# Tuning a minibinder against FlbT

The target is the flagellar biosynthesis repressor FlbT.

Target sequence: MALIIDLKPGEKILIGDAVITNDQQRTRLHISGDSPILREKDVMKEEEADTPCKKIYFLVQCMYLARAPRIYFDKYFGLVKEIQDAAPSVTLFIMKINDMIIEGLYYKALKEARELLDHEAELLENVKKQYSRQEQIGAE

Starting binder: NNSEALRYKFLVLFIRAGGNAEEIVKLAKKTGAFKKLISFLEKNKKPSDEDISFLKKLYKFAKKNPEFAKAISKSPEGKEAMEEVKKVLQQ

All structures here are computed rather than measured, so read every effect on binding as a prediction.

## Round 1: positions 7 and 43

The mutations are R to I at position 7 and K to T at position 43. The variant is predicted to bind far less strongly than the current lead, our starting design.

Binder R7, on helix 1, hydrogen bonds to the backbone of target A86, while binder K43 only grazes target Q134. The variant cannot be placed reliably on the target. Isoleucine's side chain cannot form that bond, making position 7 the likelier cause, but the mutations are not separated.

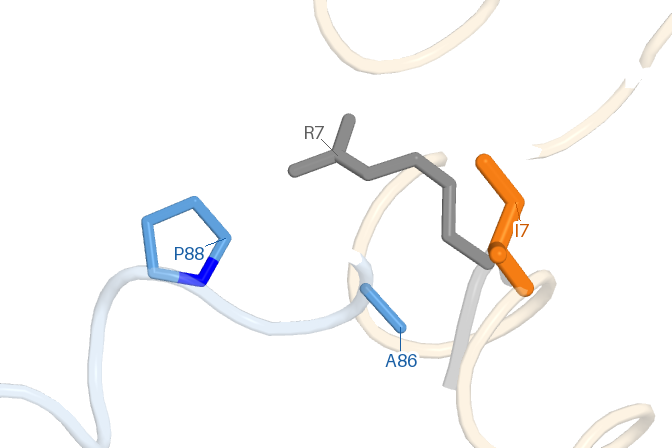
R to I at position 7 near target A86 and P88, with the old side chain gray, the new one orange and target residues blue. Throughout, dashed lines are the polar contacts of just the one model drawn; some don't hold up in repeat predictions, and the text doesn't count them.

## Round 2: positions 23 and 24

With E to K at position 23 and I to F at position 24, the modeled binder appears to hold the target about as tightly.

Both positions sit on helix 2 and make no lasting target contact before or after, which probably explains why a charge reversal and an added ring matter so little. The lead stays.

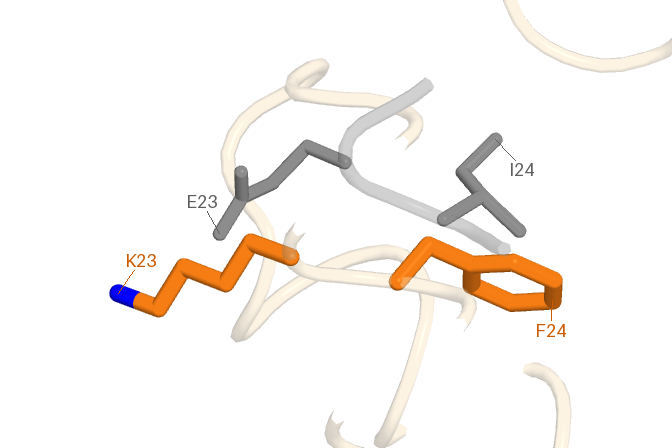
E to K at position 23 and I to F at position 24, with no target residue close enough to draw.

## Round 3: position 11

The predicted binding outcome for L to R at position 11, compared with the current lead, is a large loss.

Binder L11 rests on helix 1 against target P52 and I83, both nonpolar. Arginine would push a charge into that greasy patch, a plausible reason why no dependable binding arrangement emerges.

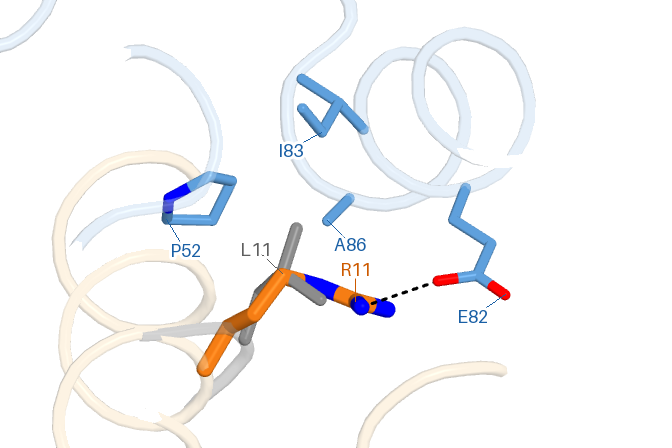
L to R at position 11, with target P52, E82, I83 and A86.

## Round 4: position 36

In terms of binding, K to D at position 36 is expected to leave the binder roughly on par with the current lead.

Binder K36 reaches from helix 3 to lie against target V127 and Y131. The shorter aspartate keeps only the Y131 contact. Neither lysine's positive charge nor its reach to V127 seems essential, but with nothing gained, K36 stays.

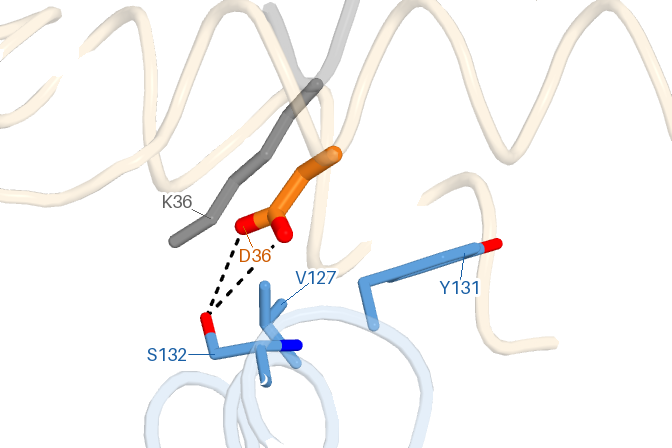
K to D at position 36, with target V127, Y131 and S132.

## Round 5: position 62

Next comes A to F at position 62, and the variant is predicted to bind about as strongly as the current lead.

Neither side chain at this helix 4 position touches the target consistently, so the extra bulk apparently offers the interface nothing. The mutation is dropped.

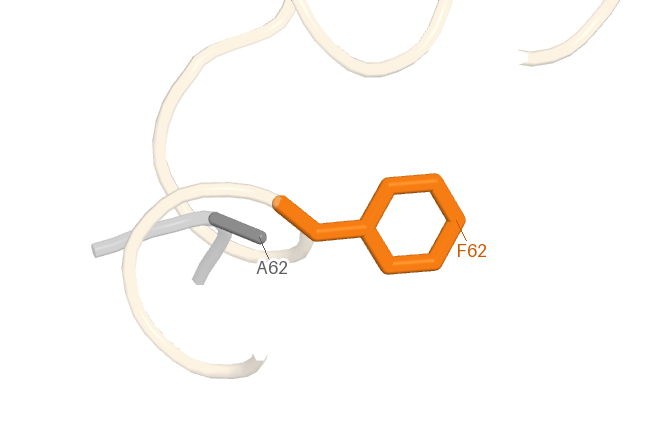
A to F at position 62, with no target residue close enough to draw.

## Round 6: position 16

With R to Y at position 16, the modeled binder appears to grip the target far less tightly.

Binder R16, on helix 1, leans against D50 in a target loop, forms a salt bridge with it and hydrogen bonds to its backbone. Tyrosine has no positive charge to offer that acid, which may be why the variant's placement becomes uncertain.

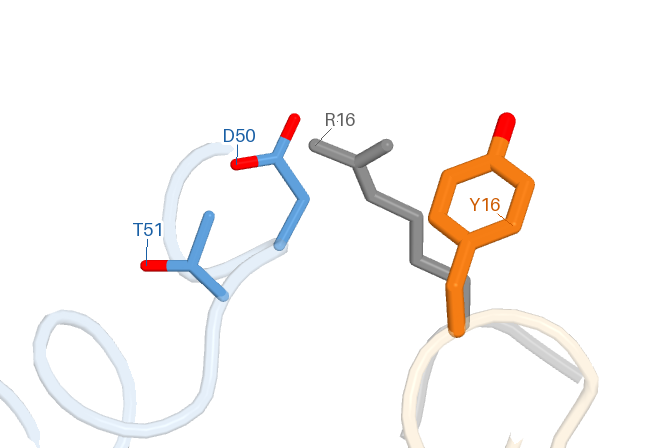
R to Y at position 16, with target D50 and T51.

## Round 7: positions 7 and 57

For R to N at position 7 plus K to R at position 57, the computed binding outcome is a large loss against the current lead.

No trustworthy complex results. Asparagine can donate hydrogen bonds but may be too short to reach the backbone of target A86. Binder K57, on helix 4, forms a salt bridge with target D85, and arginine preserves the charge. Suspicion therefore falls on position 7, without proof.

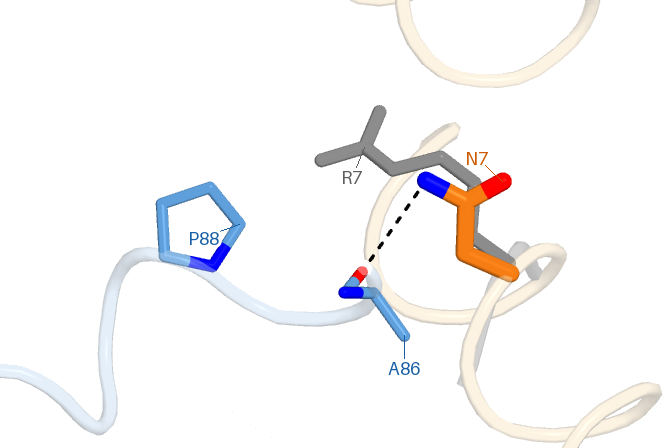
R to N at position 7, with target A86 and P88.

## Round 8: positions 4 and 6

Together, E to D at position 4 and L to D at position 6 are expected to make a binder far inferior to the current lead.

Binder E4 lies along target A87, P88 and S89, hydrogen bonding to both the backbone and side chain of S89. Binder L6 merely brushes target V127. The variant has no clear placement. Aspartate may fall short of S89, and two aspartates could also unsettle helix 1.

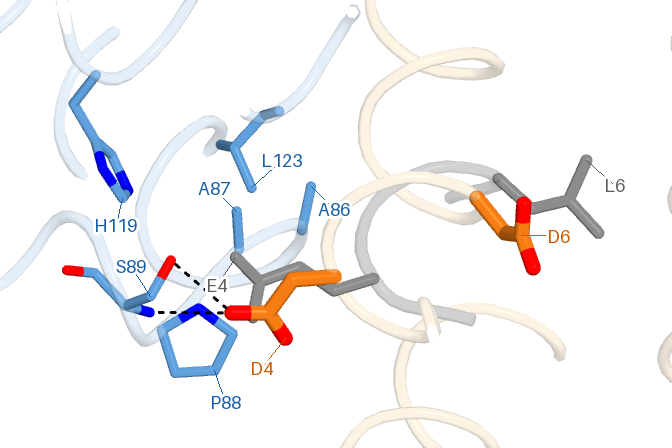
E to D at position 4 and L to D at position 6, with target A86, A87, P88, S89, H119 and L123.

## Round 9: positions 15 and 50

Here we have I to V at position 15 and E to I at position 50. The variant is predicted to bind much less strongly than the current lead.

Binder I15 nestles against target T51, P52 and K55, while binder E50, on helix 4, hardly reaches target P88. Valine might fill its space less well, and isoleucine removes a charge at position 50. With the variant's position on the target unresolved, the contacts cannot assign blame.

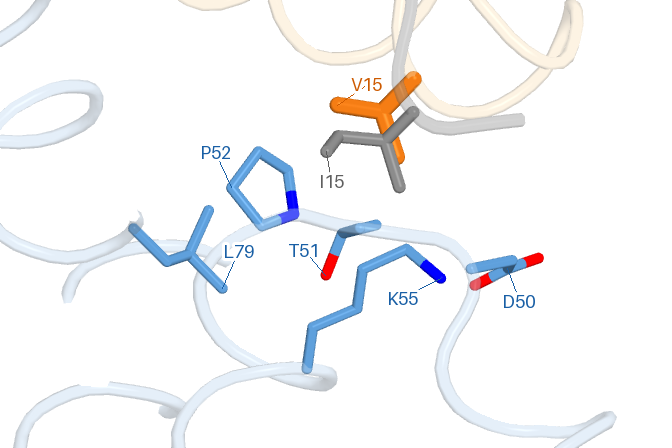
I to V at position 15, with target D50, T51, P52, K55 and L79.

## Round 10: position 43

With K to L at position 43, the modeled binder appears to bind about as tightly as before.

Binder K43's faint contact from helix 3 to target Q134 disappears, and leucine finds no replacement. Lysine thus looks dispensable, which adds to the suspicion on position 7 in round 1. The lead is unchanged.

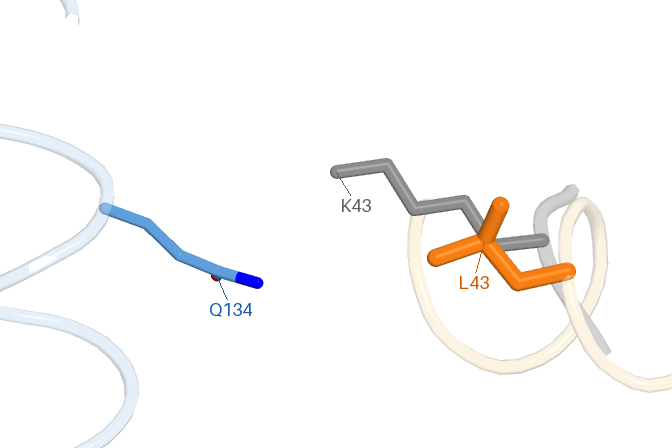
K to L at position 43, with target Q134.

## Round 11: positions 7 and 15

The predicted binding outcome for R to V at position 7 with I to L at position 15 is a large loss relative to the current lead.

Again the complex is poorly defined. Valine cannot supply arginine's hydrogen bond to target A86, and leucine presents a different shape to target T51, P52 and K55. Either could contribute, so this says little about leucine alone.

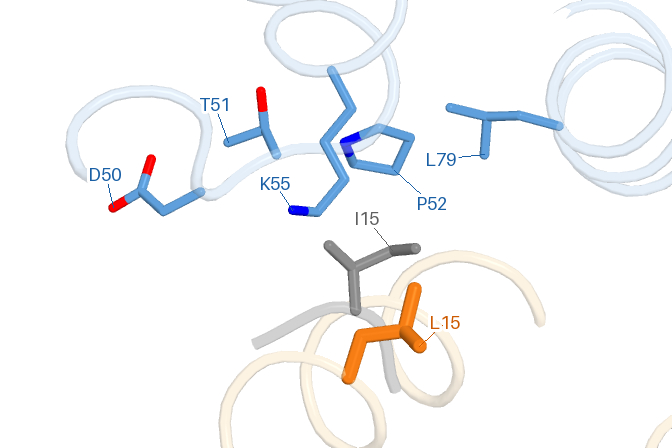
I to L at position 15, overlaid on the earlier design's pose, with target D50, T51, P52, K55 and L79.

## Round 12: positions 5 and 7

For binding, A to E at position 5 and R to Y at position 7 are expected to leave the design far behind the current lead.

Binder A5 tucks against target V127, where a larger, charged glutamate probably fits badly. Tyrosine may also lack arginine's flexible reach to the target A86 backbone. The variant yields no credible arrangement, and the two effects cannot be disentangled.

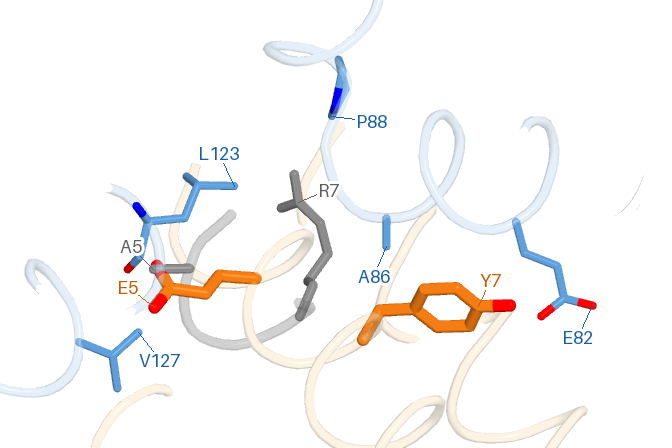
A to E at position 5 and R to Y at position 7, overlaid on the earlier design's pose, with target E82, A86, P88, L123 and V127.

## Round 13: position 4

The mutation is E to V at position 4, and the variant is predicted to bind far more weakly than the current lead.

This isolates binder E4. Valine's side chain cannot hydrogen bond to target S89, and the variant cannot be located reliably. Together with round 8, that suggests the site needs both glutamate's length and its polar tip.

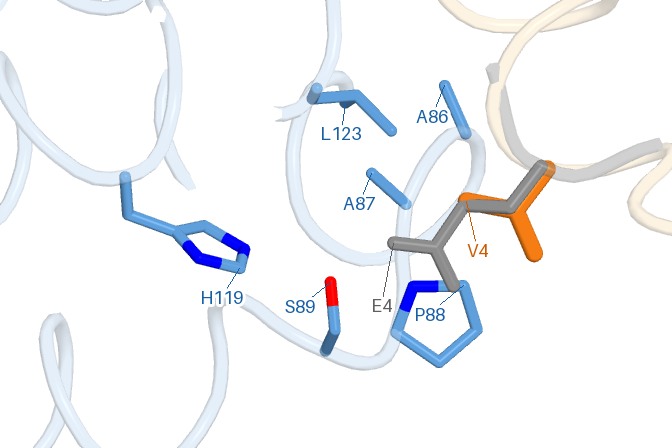
E to V at position 4, with target A86, A87, P88, S89, H119 and L123.

## Round 14: positions 6 and 8

With L to F at position 6 and Y to S at position 8, the modeled binder appears to bind much less tightly.

Binder Y8 nests among target P52, A87, E120, L123 and L124, and hydrogen bonds to E120 and the backbone of C53. Serine keeps a hydroxyl but lacks the ring that fills this space. That probably outweighs enlarging the peripheral binder L6, though the variant offers no dependable structure to check.

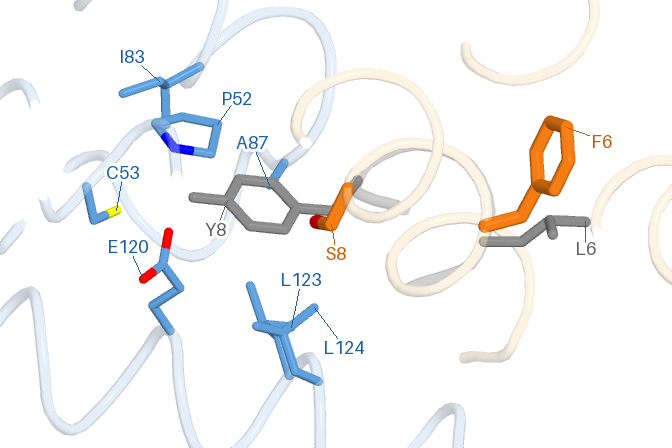
L to F at position 6 and Y to S at position 8, overlaid on the earlier design's pose, with target P52, C53, I83, A87, E120, L123 and L124.

## Round 15: positions 15 and 78

For I to H at position 15 and G to A at position 78, the predicted binding outcome is a large gain over the current lead.

Binder H15 gives up isoleucine's contact with target T51, stays against P52 and K55, and adds hydrogen bonds to K55 and E82. Histidine can both donate and accept such bonds, which likely suits these oppositely charged neighbors. Meanwhile, binder R16 loses its bond to the target D50 backbone.

Position 78, on helix 6, has no regular target contact either way, but alanine could steady that helix, so histidine cannot take sole credit. Both mutations carry forward.

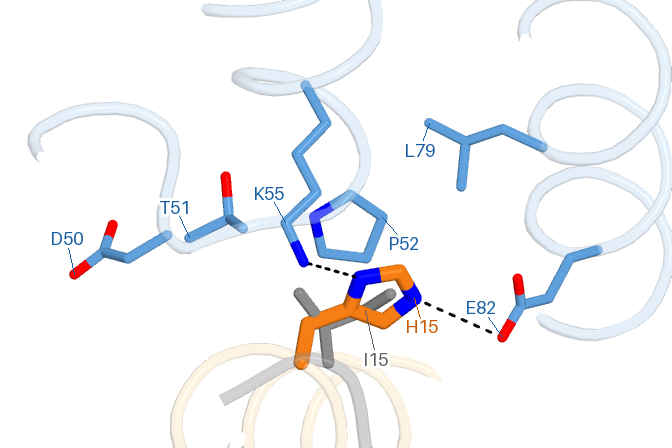
I to H at position 15, with target D50, T51, P52, K55, L79 and E82.

## Round 16: position 9

In terms of binding, K to L at position 9 is expected to make the binder superior to the current lead.

In that lead, binder K9 only skims target L124 and V127. Leucine settles against V127, plausibly a better match for this nonpolar surface. Binder R7 also gains packing against target A86. The mutation is kept.

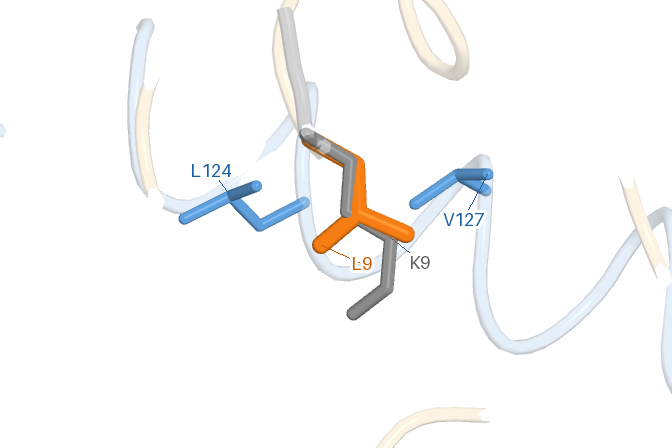
K to L at position 9, with target L124 and V127.

## What FlbT wants from a binder

The best design carries K to L at position 9, I to H at position 15 and G to A at position 78. It is predicted to bind far better than the start, with a confidently modeled interface.

Final binder: NNSEALRYLFLVLFHRAGGNAEEIVKLAKKTGAFKKLISFLEKNKKPSDEDISFLKKLYKFAKKNPEFAKAISKSPEAKEAMEEVKKVLQQ

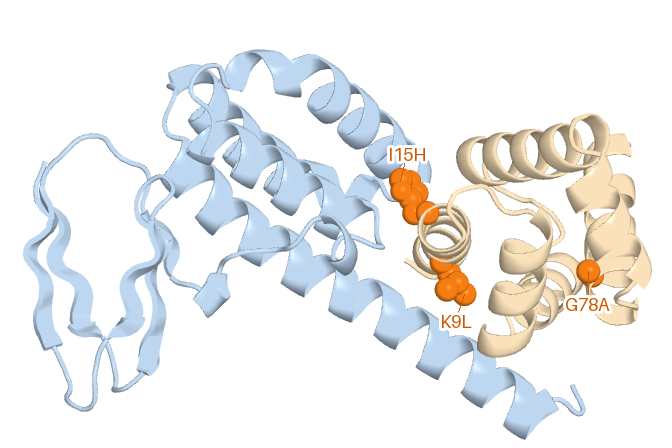
The whole final complex, with the target pale blue, the binder pale orange and side chains that differ from the start as orange spheres.

Helix 1 carries the interface. The predictions favor a nonpolar center: binder L11 against target P52 and I83, V12 (never varied) against P52 and L124, and A5 and L9 against V127. Binder Y8 adds a large ring with a hydrogen-bonding tip.

Around that center, they favor polar side chains that reach a partner: binder E4 to target S89, R7 to the A86 backbone, H15 to K55 and E82, and R16 to D50. The evidence for binder positions 5, 7, 8 and 15 comes only from paired mutations.

The predictions argue against a charge at position 11, a shorter or nonpolar residue at 4, losing the positive charge at 16, and replacing R7 or Y8. The mutations tried at binder positions 23, 24, 36 and 62, like leucine at 43, make little predicted difference.